Interviewer: This site on acylphosphatase from Thermogymnomonas acidicola mixes exposed greasy side chains with charges of both signs. How does an 86-residue minibinder cover the one while accommodating the other?

The target is: MGMKSYRVRFFGRVQGVNFRRSTADMARRLGVRGWVMNMPDGSVEALLQGPEERVRELVDYCRTSIRLASVTRVQLEEVEAEEFMDFTVRL

The starting binder is: MPSPSSSEPEEIWRRFFDELARKVSSPEARRILEEIIPLLVRLAGRRYGEDEERLRRALRALYEILKRAKDPSYEPALRALEALLD

Co-folded model of the target and the binder:
Amino acid sequence: MGMKSYRVRFFGRVQGVNFRRSTADMARRLGVRGWVMNMPDGSVEALLQGPEERVRELVDYCRTSIRLASVTRVQLEEVEAEEFMDFTVRL
Amino acid sequence: MPSPSSSEPEEIWRRFFDELARKVSSPEARRILEEIIPLLVRLAGRRYGEDEERLRRALRALYEILKRAKDPSYEPALRALEALLD
């Protein structure tokens, strides 16, 4: 069970709808580390670090289960990143 | 081609605020943007202590100035600021 890092970008109605906080809450429940951040173009970007299965669960949660949000597209890429010790909400 | 890093998304925000600084006519808004840009660089988007509070205060002040201007060209900036302050 290996730790991996993923850079994810969520498009749609994802800002102003509690998306970052919902993502962070679920990340902490799943033991996924990293960060989530609003982007100036209206998207949300995250760095998700953990076992692939847990990262996929978090992405599926964000895509389908944040009640006020409507995700229309997701970009996902495995990346190399420094190790994180927690999950934080950035800008 | 450089790999994505933890600081690249913060550079997108810095460029956004640099561009906004060239658009604003208010000297007060420009001074606030001059404070925001270095704070973004120093924080690299991470939320720490008093620099985070300074950044949030500056963002709120900028929001109020731009909102009071009632200039439709600021709408993208107002939405971005609302998202950052959420």
């Amino acid at each position: 069970m290996g730790m991996k890092s993923y850079r994810v970008r969520f498009f749609g109605r994802v800002q102003g709808v509690n998306f970052r906080r919902s993502t962070a809450d679920m990340a902490r429940r799943l033991g996924v580390r990293g960060w989530v951040m609003n982007m100036p173009d209206g998207s949300v970007e995250a760095l998700l670090q953990g076992p692939e299965e847990r990262v996929r669960e978090l992405v599926d949660y964000c895509r389908t289960s944040i009640r006020l949000a409507s995700v229309t597209r997701v970009q996902l890429e495995e990346v190399e990143a420094e190790e994180f010790m927690d999950f934080t909400v950035r800008l | 081609m450089p790999s994505p890093s933890s600081s690249e998304p913060e550079e997108i925000w810095r460029r956004f605020f640099d561009e906004l600084a060239r658009k604003v006519s208010s000297p007060e808004a420009r001074r606030i943007l001059e404070e925001i840009i270095p704070l973004l660089v120093r924080l690299a988007g991470r939320r720490y202590g008093e620099d985070e509070e300074r950044l949030r205060r500056a963002l709120r002040a900028l929001y109020e100035i731009l909102k009071r201007a009632k200039d439709p060209s600021y709408e993208p900036a107002l939405r971005a600021l609302e998202a950052l302050l959420d």

Designer: It lays its first helix across the target's W35, M37, M39 and P40, with acidic side chains reaching R7 and R90. All structures and binding effects here come from computation, not measurement.

Interviewer: What does the binder mutation I12E do?

Designer: Predicted affinity increases. I12 rests on the target's M39 and P40. Glutamate keeps the M39 contact and forms a salt bridge with R9 as the pose shifts, which probably outweighs its proximity to the target's acidic D41 and E45. This candidate becomes the reference, the design that further mutations build on.

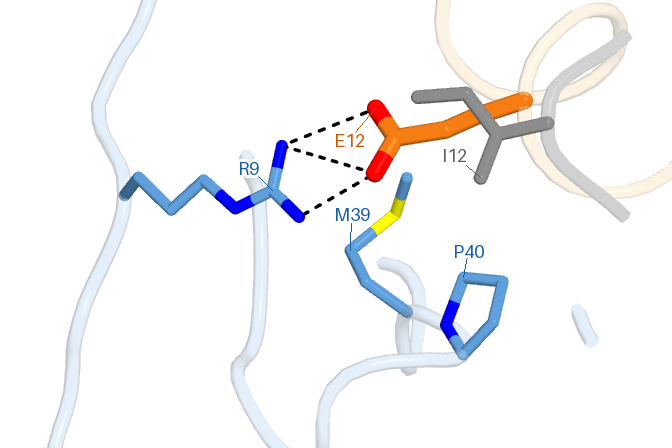
I12E beside the target's R9, M39 and P40, with the old side chain gray, the new one orange and target residues blue. Dashes in these pictures mark polar contacts in a single prediction; the discussion ignores those that don't recur across predictions.

Interviewer: How about S7A with A83L?

Designer: That brings a predicted loss. Binder position 7 has no stable contact either way. A83 sits against the target's N38 and makes a backbone hydrogen bond to it, whereas leucine leans on Q15 in a shifted pose. Losing N38 may be the cost.

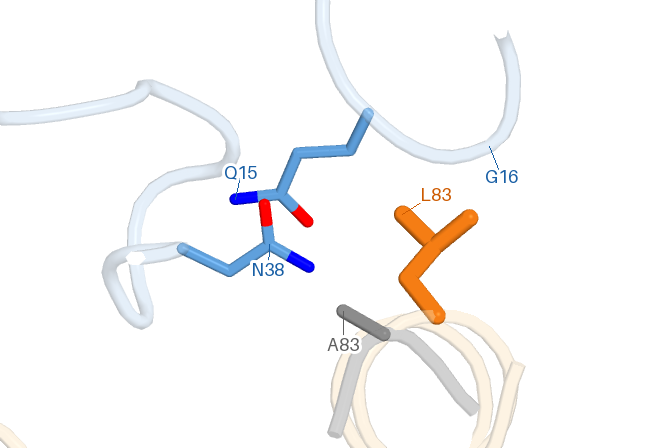
A83L with the target's Q15, G16 and N38.

Interviewer: And E12L with L55A?

Designer: Predicted affinity decreases sharply, and no reliable pose emerges. Leucine cannot form the salt bridge to the target's R9, and alanine shortens a helix 3 side chain that touches the target's L91. Either could be responsible.

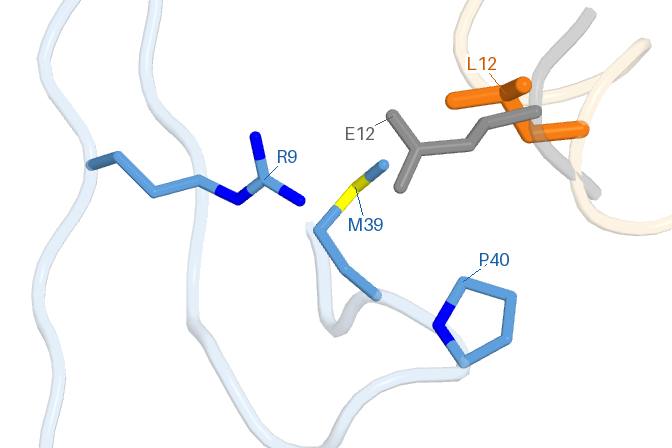
E12L near the target's R9, M39 and P40.

Interviewer: What happens with E10D and G45S?

Designer: This is expected to be a much weaker binder, with no trustworthy placement. In the reference, E10 lies on the target's M37 and pairs with R90, which the binder's G45 grazes. Aspartate may fall short, or serine may crowd that spot.

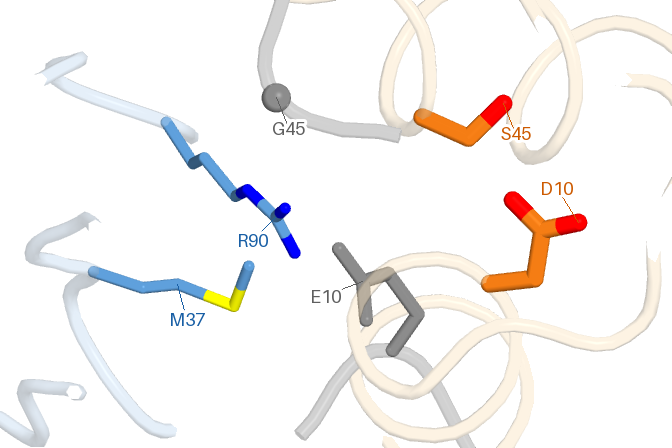
E10D and G45S laid onto the earlier pose, with the target's M37 and R90.

Interviewer: Suppose P4N is combined with E12D.

Designer: The pair is predicted to diminish binding. Binder position 4 stays without a lasting contact. D12 touches the target's M39 and P40 but loses the R9 salt bridge, suggesting that length matters as well as charge. A new hydrogen bond from the binder's D86 to the target's G16 backbone does not rescue it.

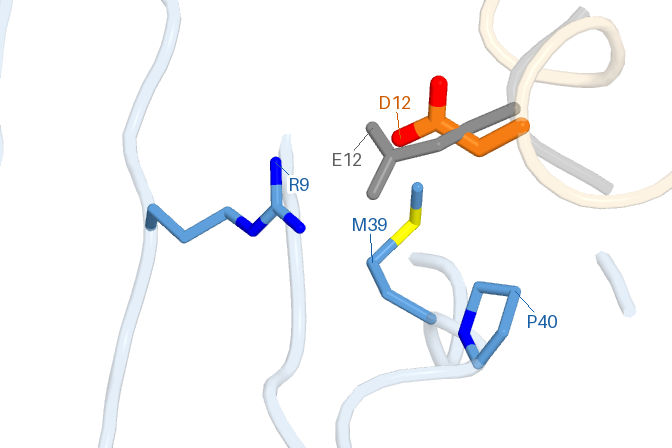
E12D with the target's R9, M39 and P40.

Interviewer: What about E12K and F16K?

Designer: The predicted loss is large, and the pose is too uncertain to read. Lysine at 12 would put a positive charge near the target's R9, while lysine at 16 removes the ring resting on P40. Both could plausibly hurt.

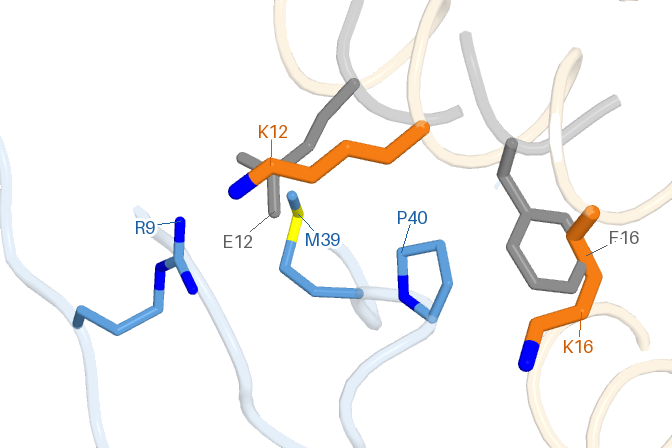
E12K and F16K near the target's R9, M39 and P40.

Interviewer: How does F16Y with L40V fare?

Designer: Predicted affinity decreases. Tyrosine still meets the target's P40, but the shorter valine in helix 2 hardly reaches L91. The binder's A44 and G45 pick up M37 and R90, while A83 stops packing against N38. Thinner packing may explain it, though neither mutation is isolated.

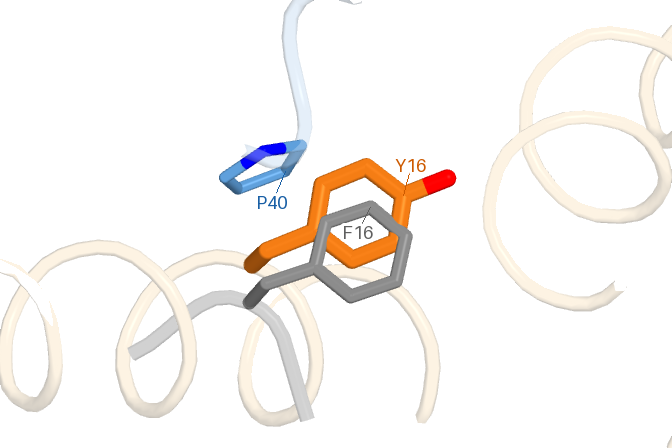
F16Y beside the target's P40.

Interviewer: And E8D with W13Y?

Designer: The candidate is expected to bind more weakly. Tyrosine keeps tryptophan's hydrogen bond to the target's N38 backbone and its packing, even adding M37. Aspartate, however, loses E8's salt bridge to R7. The pose also shifts, bringing the binder's R46 near the like-charged R90, so there are several possible causes.

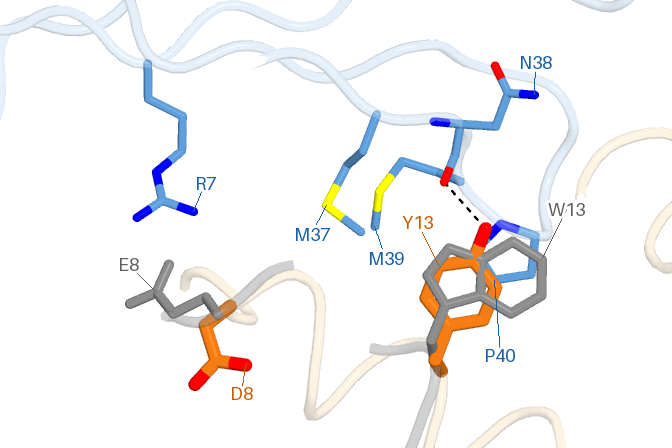
W13Y and E8D with the target's R7, M37, N38, M39 and P40.

Interviewer: What does L84Q do alone?

Designer: It gives a predicted loss. Both side chains at this helix 4 position touch the target's L91, but glutamine is a more polar partner for leucine. The neighboring A83 also trades its packing on the target's N38 for Q15, which may contribute.

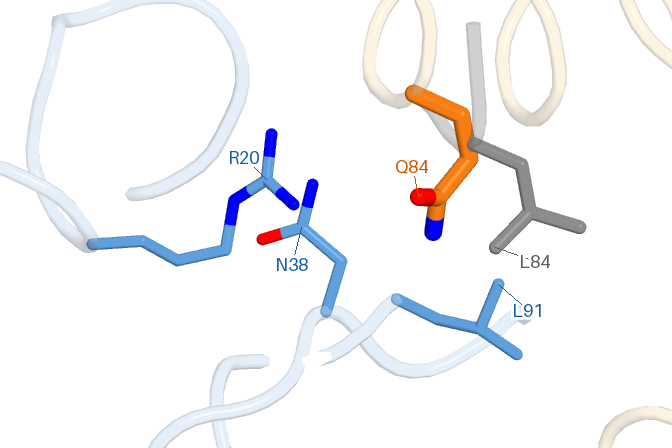
L84Q with the target's R20, N38 and L91.

Interviewer: And S6L?

Designer: Predicted affinity goes down. In this reference, neither serine nor leucine holds a steady target contact, and the binder's P9 merely adds one with E45. The contacts do not explain the result.

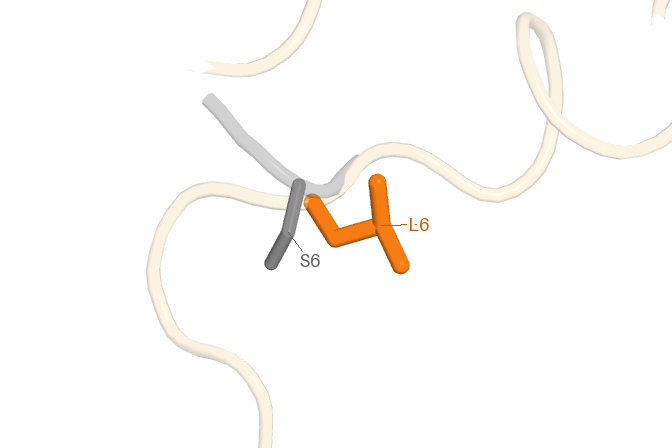
S6L, with no target residue close enough to be drawn.

Interviewer: What if L40Y accompanies L84Q?

Designer: Together they are predicted to boost binding. Y40 only brushes the target's M37 and L91, and Q84 stays on L91. The pose shifts, so the binder's R56 meets L91, A83 meets Q15, and E12 moves away from the target's D41. Since L84Q alone is unfavorable, tyrosine appears to make the difference, perhaps by reseating the binder. Both mutations enter the reference.

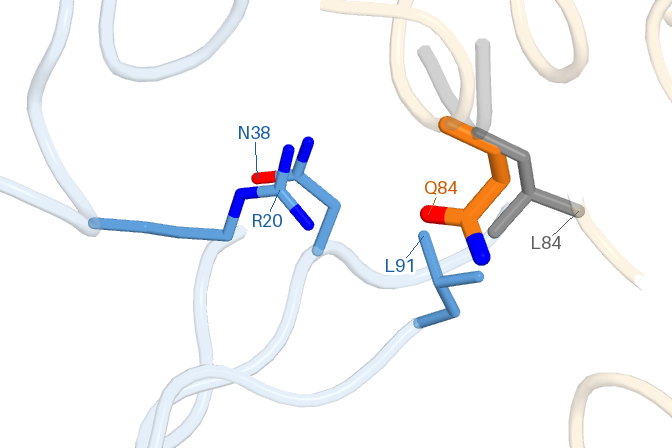
L84Q with the target's R20, N38 and L91.

Interviewer: How about P9A with D86E?

Designer: There is a predicted gain. Alanine keeps proline's contacts with the target's W35, M37 and M39, and may suit the helix better. At the binder's tip, D86 only skims G16, V17 and R20, whereas E86 hydrogen bonds to the G16 backbone. The pose shifts again, and the credit cannot be divided. Both are carried forward.

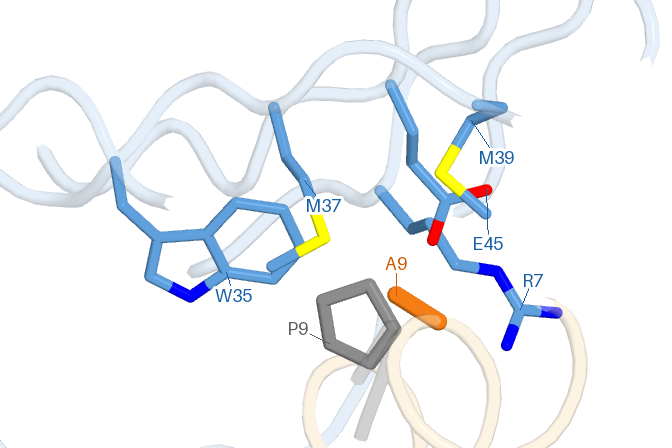
P9A with the target's R7, W35, M37, M39 and E45.

Interviewer: What follows from S5A with S6L?

Designer: Predicted affinity decreases steeply. In the current reference, S6 hydrogen bonds to the target's W35 and S5 lightly touches the same area. Neither replacement keeps a stable contact. The binder's A9 also leaves M37 and R47 leaves R90, suggesting a wider loosening.

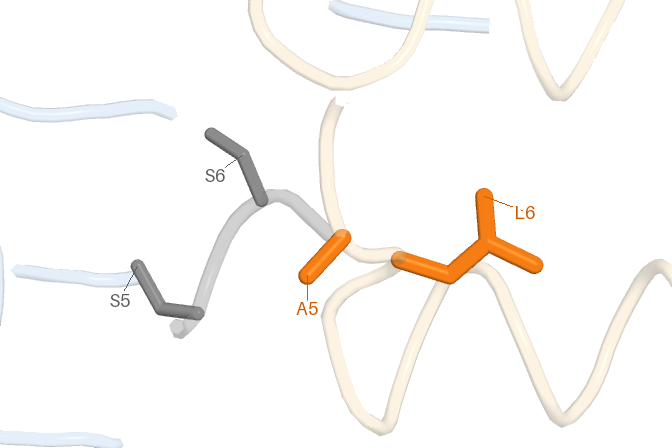
S5A and S6L, with the old binder laid onto the new pose and no target residue close enough to be drawn.

Interviewer: And W13M with E86H?

Designer: A far weaker binder is expected, and no dependable pose is found. Methionine lacks the broad ring that covers the target's N38, M39 and P40, and cannot donate its hydrogen bond to the N38 backbone. Histidine may also disturb the bond to G16, so the blame remains uncertain.

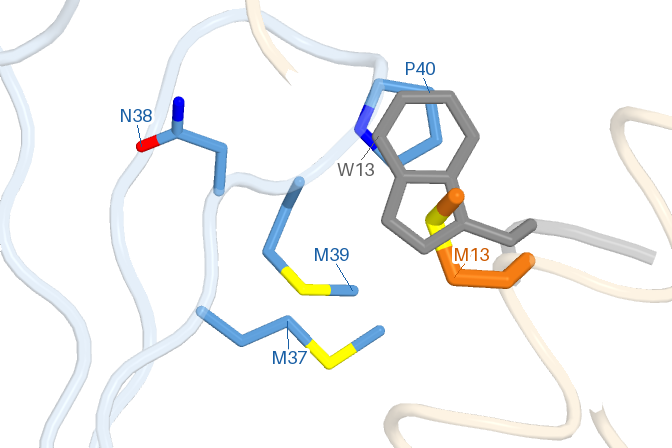
W13M near the target's M37, N38, M39 and P40.

Interviewer: What does S6L do by itself in this reference?

Designer: It is predicted to diminish binding greatly, even without S5A. Leucine has no hydroxyl to bond with the target's W35 and finds no other partner. That may explain why the penalty is larger now, but not the earlier loss, when serine had no such bond.

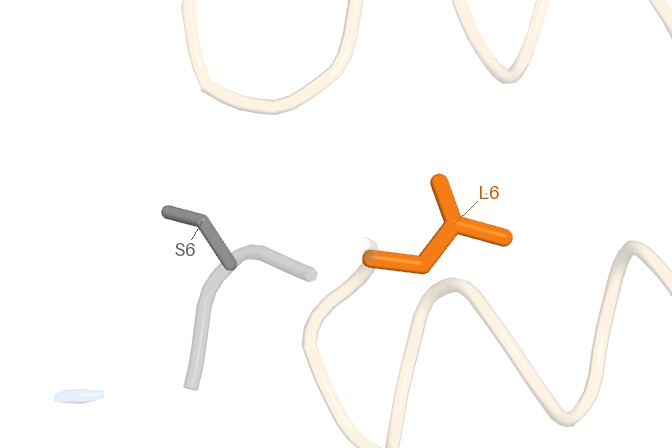
S6L, with the old binder laid onto the new pose and no target residue close enough to be drawn.

Interviewer: What about S5A with R47E?

Designer: The result is a large predicted loss. The binder's R47, in a loop, lies against the target's R90 despite their like charges and hydrogen bonds to the L91 backbone. Glutamate might seem a natural partner for R90, yet it holds no contact. A5 settling on the target's R7 and E86 pairing with R20 do not compensate.

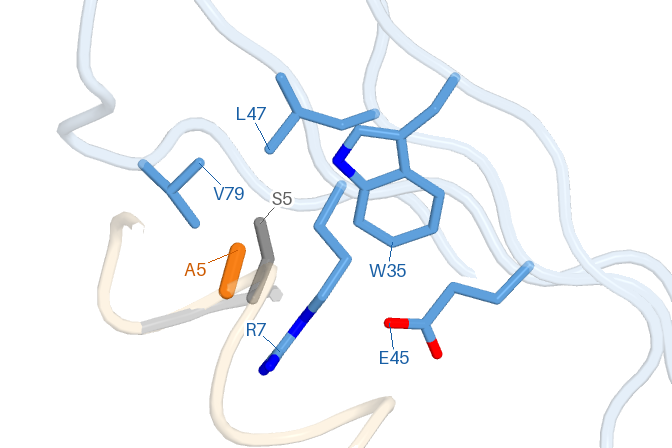
S5A with the target's R7, W35, E45, L47 and V79.

Interviewer: And R47Q with L59V?

Designer: Predicted affinity again falls a long way. Glutamine also loses arginine's contacts, although the binder's Y48 moves onto the target's R90. Position 59 has no steady target contact, but valine could alter the fold. Both replacements of R47 come with another mutation, so its importance is a likely inference rather than an isolated effect.

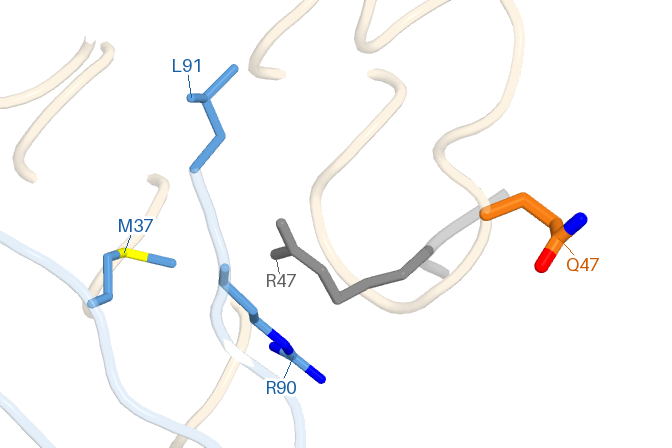
R47Q with the target's M37, R90 and L91.

Interviewer: Which design comes out best overall?

Designer: The one carrying P9A, I12E, L40Y, L84Q and D86E. It is expected to be a far stronger binder than the start, and its interface is modelled with confidence.

Its sequence is: MPSPSSSEAEEEWRRFFDELARKVSSPEARRILEEIIPLYVRLAGRRYGEDEERLRRALRALYEILKRAKDPSYEPALRALEAQLE

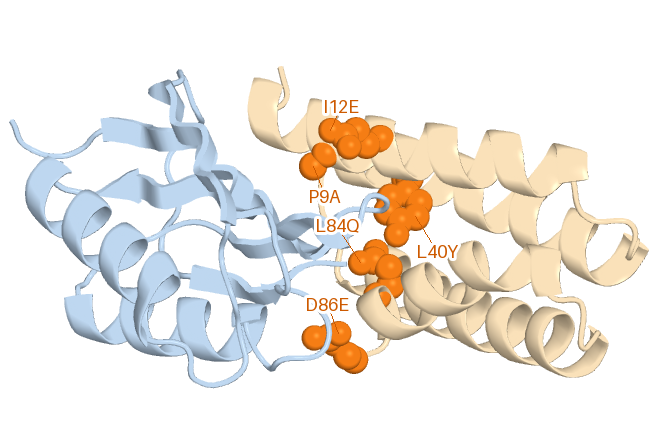
The whole final complex, with the target pale blue, the binder pale orange and side chains that differ from the start as orange spheres.

Interviewer: So what does this target want from a binder?

Designer: The predictions favor a first helix that covers the hydrophobic patch and meets the charges around it. That means a small A9 against the target's W35, M37 and M39, a hydrogen-bonding W13 across N38 to P40, and F16 on P40. Glutamates at binder positions 8 and 12 reach R7 and R9, E10 lies on M37, and serine at 6 bonds to W35.

Elsewhere, they favor R47 against the target's R90 and L91, with L55, R56 and Q84 also around L91, a small A83 by N38, and E86 reaching the G16 backbone. Q84 is favored only in company with Y40.

The clearest thing to avoid is leucine at 6. With less certainty, because those mutations come in pairs, the predictions also argue against shortening the helix 1 glutamates, putting leucine or lysine at 12, enlarging A83, or replacing W13 or R47.